A nanobody against the glycine cleavage system H protein

The target was the glycine cleavage system H protein of Endomicrobium trichonymphae: MNIPQDLKYTKTHEWVKIDGNKAKVGITDFAQYEITDVVHVELPEIGKQVKKAQPAAVVESVKSAFDIYSPLSGKILEVNDSVLRSPEVINQSPYENGYLFIIEFTDEKEIADLLEADSYKNLI

The starting binder was a nanobody: EVQLLESGGGEVQPGGSLRLSCAASGFTFSRYIMSWYRQAPGKQREWVSTIYLRGGTTYAESVKGRFTISRDNAKNTLYLQMSSLRAEDTAVYYCATNKIRLFSPDPDVIDYWGQGTLVTVKP

In silico complex, binder last:
């Protein structure tokens, strides 16, 4: 399983790339492998306020549907329209082209609850 | 209707082993991520282990290396092999699942629970 060292992670298998007060969010290589082929995605509405651990997106595979939780509290700034058109990109490129949304977060203290790559590697 | 029925609990000496089973019905078992939780007397229910759709597993730090979660999709059965048992492992063990979540350690978001099976590790 690929676990980039420069990302943060959740126990619910989201990855987080932090850039200033913005965070890009997707699902991990472990998660995309375990849920099988992604066939549909529901993305949050731009401008929506979310809280840490609130369901923000849905990923549907050939096996089942899965809630994707926001790793941080904040406002949805952007969503990745490419995964709506081509959901399989989540399987093919989970850390790059398969990201789900970008959040503008407000509580920097919540970053401390995220896992480093080594801690996430130990979880899975 | 979803039903989860645990069995295999009992009394054991420290260092002993037990195998818990959970018979599942009322849903397509192979499509669900399955978990074990436990609750010691007077404590909050805590996550123990999770098994995913393609056989990936995660464990709470307190049980890692001692417990093994497994599933048999043909038998609709979830298992927990417990080894090197300690007094602190004494608890009611619950089989659990969600319809549409990858995983959450928070027991408040679990959709379905079994009735539990008691494991007692003697002092």
């Amino acid at each position: 399983m690929n676990i980039p060292q420069d990302l943060k992670y959740t126990k619910t298998h989201e990855w987080v790339k932090i850039d200033g007060n913005k965070a890009k969010v997707g699902i991990t290589d472990f998660a995309q492998y375990e849920i099988t082929d992604v066939v549909h995605v529901e993305l949050p509405e731009i401008g929506k306020q979310v809280k840490k651990a609130q369901p923000a997106a849905v990923v549907e595979s050939v096996k089942s549907a899965f809630d994707i939780y926001s790793p941080l509290s904040g406002k949805i700034l952007e969503v990745n329209d490419s995964v709506l058109r081509s959901p399989e990109v989540i399987n093919q490129s989970p850390y790059e082209n398969g990201y789900l949304f970008i959040i503008e977060f407000t509580d920097e203290k919540e970053i401390a609850d995220l896992l480093e790559a080594d801690s996430y590697k130990n979880l899975i | 209707e979803v039903q989860l029925l645990e069995s295999g609990g009992g009394e054991v000496q420290p260092g002993g082993s037990l195998r818990l089973s959970c018979a599942a019905s009322g849903f397509t078992f192979s499509r669900y991520i399955m978990s074990w939780y436990r609750q010691a007397p007077g404590k909050q229910r805590e996550w123990v282990s999770t098994i995913y759709l393609r056989g990936g597993t995660t464990y709470a730090e307190s049980v890692k290396g001692r417990f093994t979660i497994s599933r048999d999709n043909a038998k609709n059965t979830l298992y927990l092999q417990m080894s090197s048992l300690r007094a602190e492992d004494t608890a009611v063990y619950y089989c659990a699942t969600n319809k549409i979540r990858l995983f959450s350690p928070d027991p408040d978001v679990i959709d379905y629970w079994g009735q539990g099976t008691l494991v007692t590790v003697k002092p």

The site combined a helical stretch of the target around Phe30 and Glu34, strand residues including His13, Phe66, Asp67 and Tyr69, a loop carrying Lys63, and the chain's end, Asn122 to Ile124. Numbering is sequential along each chain and follows no antibody scheme. All structures and effects described here came from computation, and none was measured.

In the starting complex, the binder's CDR2 loop hydrogen-bonded to target Glu34 through the backbone of Leu53 to Gly56, while its CDR1 and CDR3 loops met over target Phe66. Binder framework residues Glu61 and Lys64 hydrogen-bonded to target Asn122.

The first round made the substitution I33Y in CDR1, and by the model the nanobody became far less likely to bind. Binder Ile33 had rested against target Phe66. The tyrosine instead lay against target Leu123 and hydrogen-bonded to its backbone, with the nanobody in a different pose. A long phenolic side chain probably did not fit where the compact isoleucine had. The starting design remained the running best.

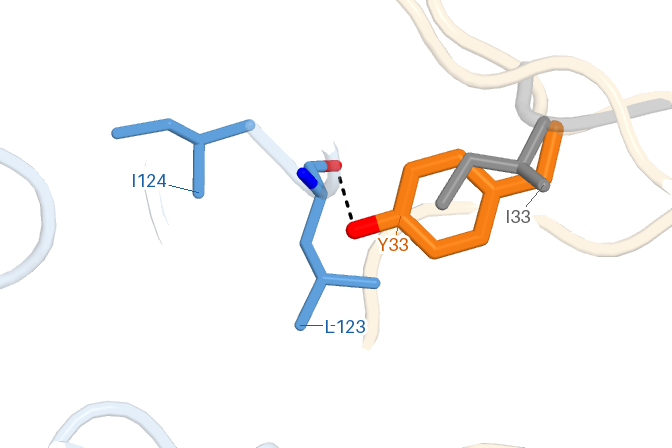
I33Y with target Leu123 and Ile124, the old binder overlaid on the new pose, with the old side chain in gray, the new one in orange and target residues in blue. In every panel, a dashed line is a polar contact in that particular model; the discussion ignores those that don't recur across predictions.

Round two combined I33A with T58D in CDR2, a pair expected to hurt severely. The model could no longer place the binder reliably. Alanine removed much of the side chain that had met target Phe66, and aspartate put a charge where binder Thr58 had touched the nonpolar target residues Leu123 and Ile124. Either change could have been responsible.

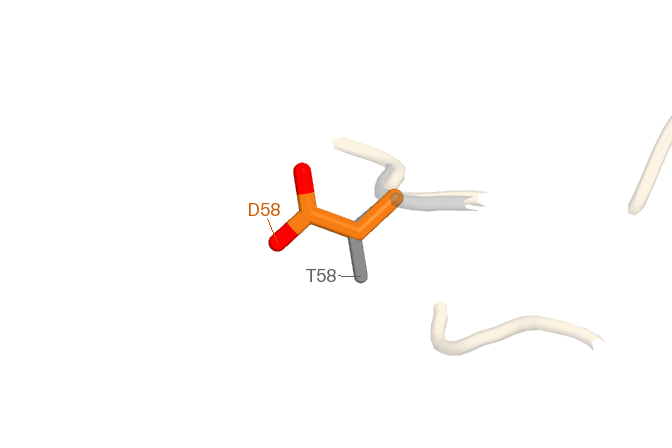
T58D, with the old binder overlaid on the new pose and no target residue near enough to draw.

With S30E in CDR1 and F103D in CDR3, the third round gave a design less likely to bind, by the model. Binder Ser30 had made no lasting contact, and the glutamate only grazed target Lys63. Binder Phe103 had lain against target Lys11, Thr12 and His13, which the short, charged aspartate scarcely reached. Loss of the ring's broad surface was the likelier cause, although the substitutions were not separated.

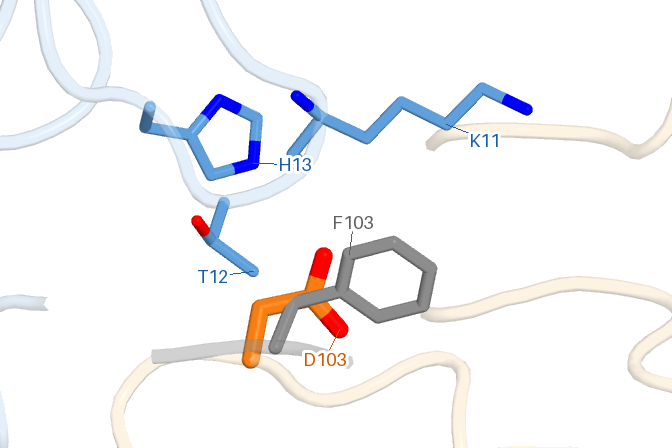
F103D beside target Lys11, Thr12 and His13.

Round four paired Y52G with T58D, both in CDR2, and binding was predicted to be far less likely. No dependable pose emerged. Binder Tyr52 had hydrogen-bonded to target His13 and fitted against His13, Phe30 and Glu34. Glycine offered no side chain for this and may have loosened the loop, but its effect could not be told apart from the aspartate's.

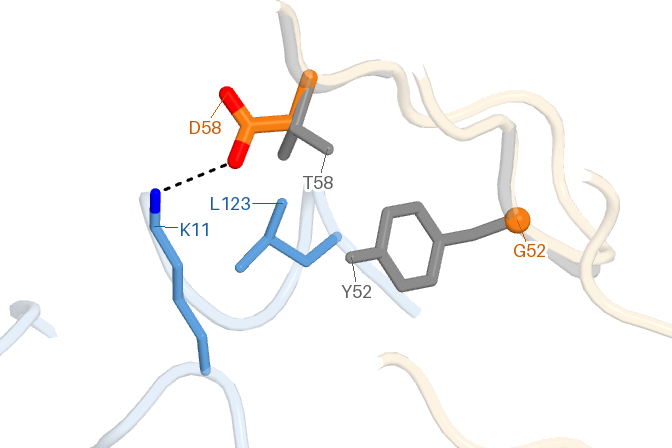
Y52G and T58D with target Lys11 and Leu123, the old binder overlaid on the new pose.

The fifth round tried L102F in CDR3, which was expected to make little difference. Binder Leu102 had touched target Phe66, and phenylalanine extended the contact to target Ala31, Ile35 and Ile68. The wider hydrophobic contact brought no evident benefit, so the starting design stayed the running best.

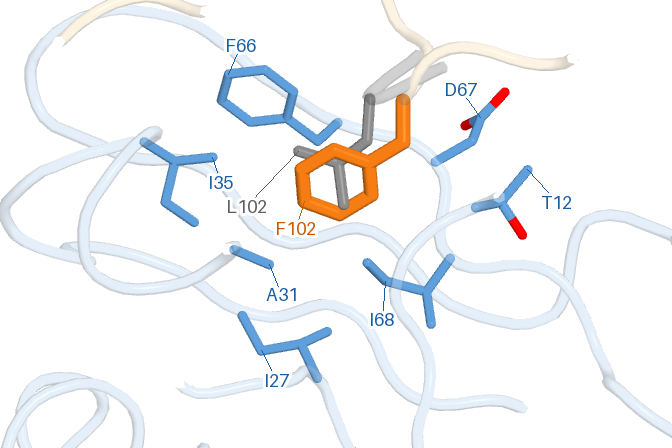
L102F among target Thr12, Ile27, Ala31, Ile35, Phe66, Asp67 and Ile68.

In round six, R31Y in CDR1 and L102S in CDR3 together made the nanobody more likely to bind, by the model. Binder Tyr31 leaned on target Lys63 as the arginine had, but without setting one positive charge beside another. Binder Ser102 gave up the contact with target Phe66 and hydrogen-bonded to target Tyr69, a suitable partner for a small hydroxyl side chain. Nearby, binder Arg101 lost its salt bridge to target Asp67 and settled against target Ser64. Either substitution might have supplied the gain, and both entered the running best.

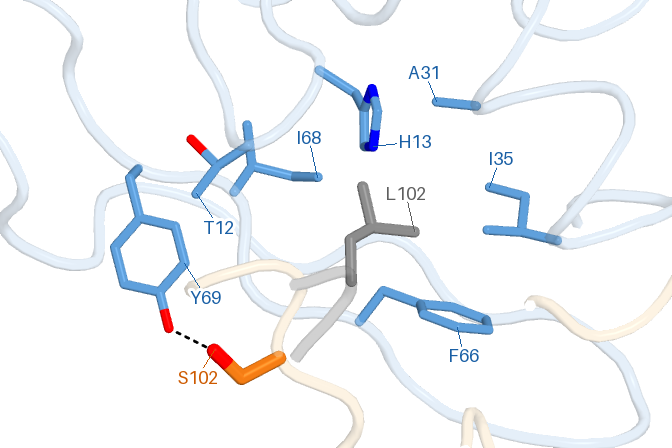
L102S among target Thr12, His13, Ala31, Ile35, Phe66, Ile68 and Tyr69.

Round seven brought Y52L in CDR2 and I100N in CDR3, a combination expected to help. Binder Leu52 stayed against target Phe30 and Glu34 but lost the hydrogen bond and packing with His13. Binder Asn100, like the isoleucine, only brushed target Ala65 and Asp67. Elsewhere, binder Trp47 met target Leu123, binder Thr58 reached target Phe30, and binder Lys64 hydrogen-bonded to the backbone of target Ile124. The contacts at the substituted positions did not explain the gain. This design became the running best.

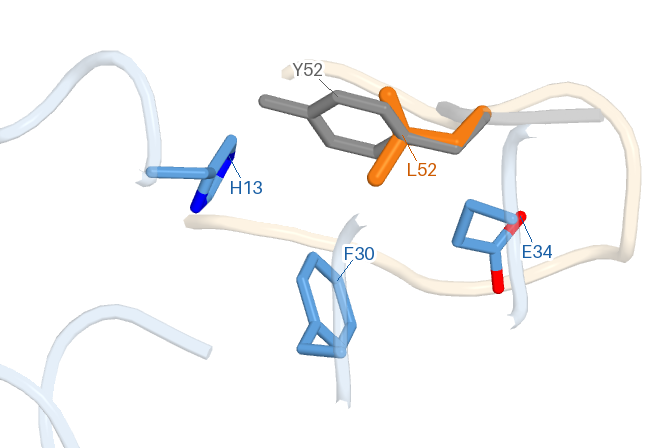
Y52L beside target His13, Phe30 and Glu34.

The eighth round joined T58E to the reversal N100I, and the modelled binder was far less likely to bind. Its placement on the target became uncertain. Binder Thr58 had been lying against target Phe30, Leu123 and Ile124, which would offer a carboxylate little in exchange for the water it shed. The loss of binder Asn100 may also have contributed, and neither substitution was kept.

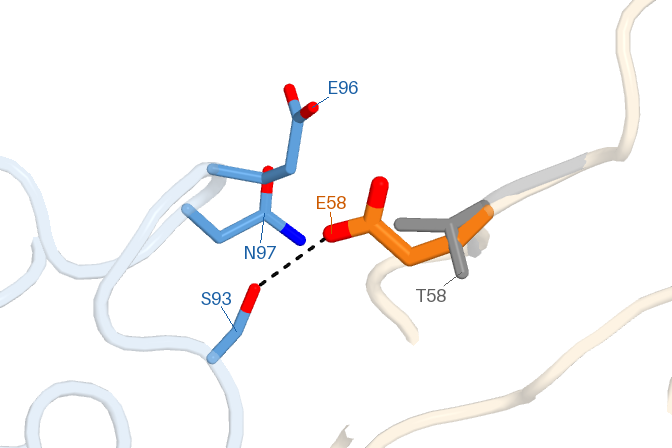
T58E with target Ser93, Glu96 and Asn97, the old binder overlaid on the new pose.

T57F and Y59L, made in CDR2 in round nine, left the predicted likelihood of binding about the same. Binder Phe57, despite its size, only skimmed target Phe30, Leu123 and Ile124, as the threonine had. Binder Leu59 lost the backbone hydrogen bond that tyrosine had made with target Leu123. Among other shifts, binder Arg101 gained a hydrogen bond to target Ser64, while the backbone of binder Leu53 lost its bond to target Glu34. Gains and losses may have cancelled, and the running best was unchanged.

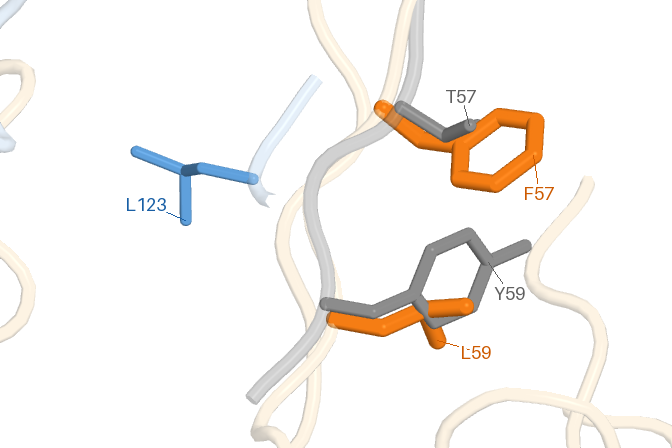
T57F and Y59L beside target Leu123.

Round ten reversed a charge in CDR3 with R101E, which was expected to hurt greatly. Binder Arg101 had stretched across target Ser64, Ala65 and Phe66, whereas the shorter glutamate touched only Phe66. Binder Leu53 also lost contact with target Phe66, though binder Phe103 gained target Ala31. The salt bridge was already absent from the running best, so reduced packing and repulsion from nearby target Asp67 were the more plausible causes. Arginine was retained.

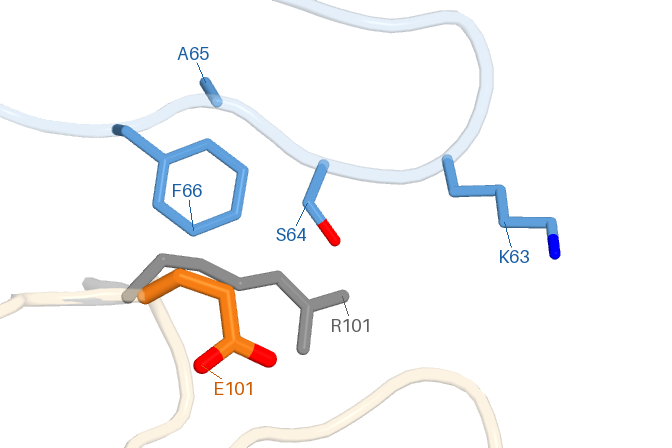
R101E beside target Lys63, Ser64, Ala65 and Phe66.

After N100Y and R101Y in round eleven, the model rated binding far less likely and found no convincing arrangement of the complex. Binder Asn100 had sat at the margin of target Ala65 and Asp67, and binder Arg101 had followed the surface from target Ser64 to Phe66. Adjacent rigid rings may have been too bulky there, or the arginine may have been missed. Both substitutions were discarded.

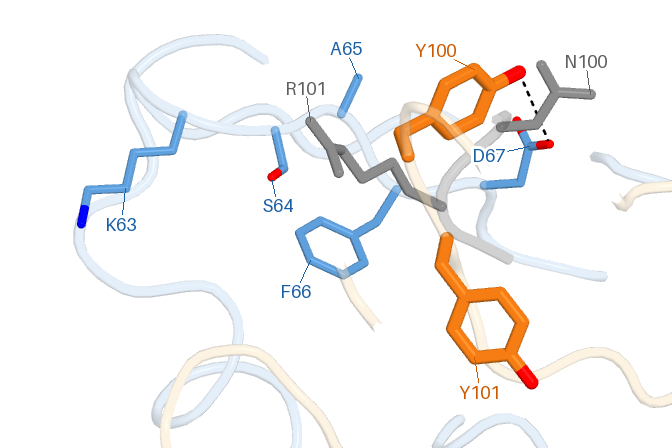
N100Y and R101Y with target Lys63, Ser64, Ala65, Phe66 and Asp67.

The twelfth round added a methyl group in CDR3 through S104T, and this was expected to hurt. Serine and threonine both rested on target Tyr69. New contacts appeared, including hydrogen bonds from binder Asn100 to target Asp67 and from the backbone of binder Tyr31 to target Ser64. However, binder Trp47, Thr58 and Lys64 lost the contacts they had gained in round seven. The branched side chain may have tilted the binder slightly, and serine stayed in the running best.

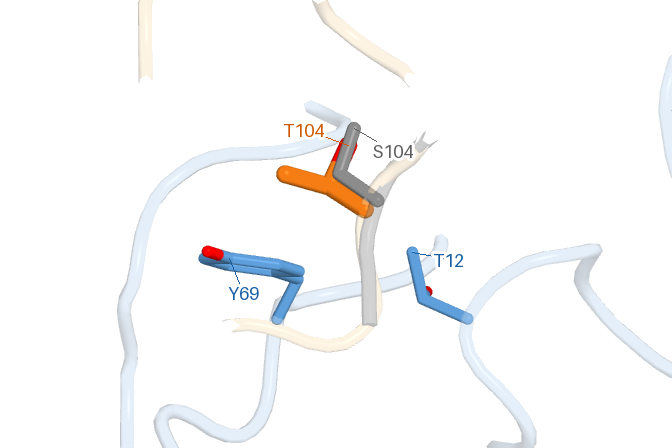
S104T beside target Thr12 and Tyr69.

Round thirteen made the reversal L52Y, leaving the design slightly more likely to bind, by the model. Binder Tyr52 recovered its hydrogen bond and packing with target His13 while keeping Phe30 and Glu34, although binder Thr58 drew away from target Phe30. An aromatic ring with a hydroxyl seemed to suit this partly polar spot a little better than leucine. The new running best differed from that of round six only by I100N, which pointed to the asparagine as the source of the gain in round seven.

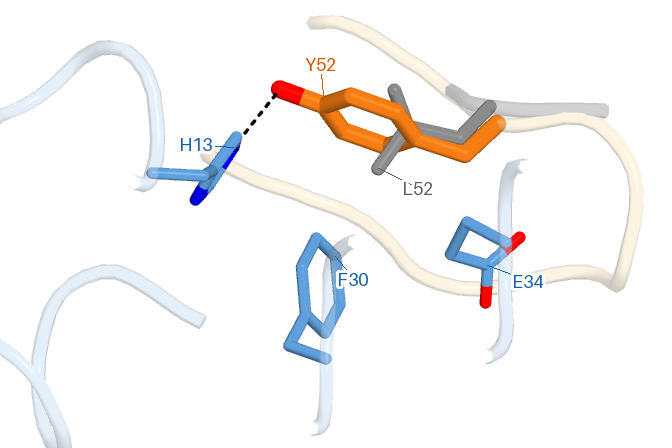
L52Y beside target His13, Phe30 and Glu34.

In round fourteen, Y31G with T58E was expected to hurt badly, and the binder had no well-defined position on the target. Glycine removed the ring that had lain against target Lys63, and glutamate replaced the threonine beside target Leu123 and Ile124. Every design with an acid at binder position 58 had fared this way, which suggested that negative charge was poorly tolerated there, although it was never tested alone.

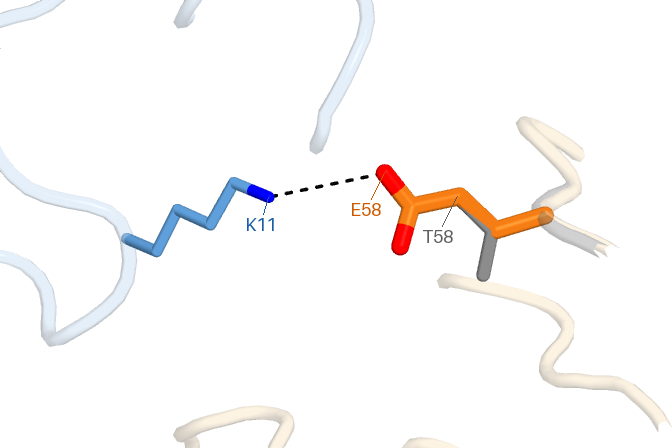
T58E with target Lys11, the old binder overlaid on the new pose.

The best design overall came from round thirteen and carried R31Y, I100N and L102S. By the model it was far more likely to bind than the starting nanobody, and its interface was predicted with confidence.

Its sequence was: EVQLLESGGGEVQPGGSLRLSCAASGFTFSYYIMSWYRQAPGKQREWVSTIYLRGGTTYAESVKGRFTISRDNAKNTLYLQMSSLRAEDTAVYYCATNKNRSFSPDPDVIDYWGQGTLVTVKP

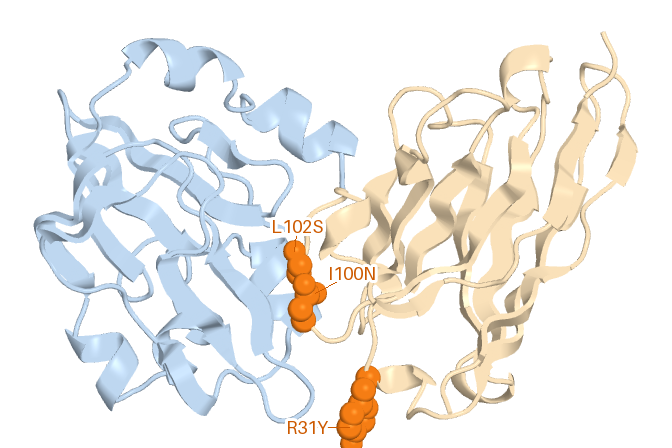
The whole final complex, with the target in pale blue, the binder in pale orange and the side chains changed by R31Y, I100N and L102S as orange spheres.

Against this target, the predictions favored a binder whose CDR2 backbone gathered around target Glu34, with binder Tyr52 slightly preferred to leucine beside target His13 and a small, uncharged Thr58 against target Leu123 and Ile124. Around target Phe66 they favored the binder's compact, hydrophobic Ile33, its long, positive Arg101 and probably its aromatic Phe103. They preferred asparagine to isoleucine at binder position 100, for reasons the contacts left unclear, and serine to threonine at 104. Binder Tyr31 against target Lys63 and binder Ser102 bonded to target Tyr69 were favored as a pair.

The predictions disfavored tyrosine at binder position 33 and glutamate at 101. On the weaker evidence of paired substitutions, they also disfavored acids at binder positions 58 and 103, adjacent tyrosines at 100 and 101, and cutting back the side chains at 31, 33 or 52. Extra aromatic bulk at 57 or 102 brought no predicted advantage in the designs that carried it.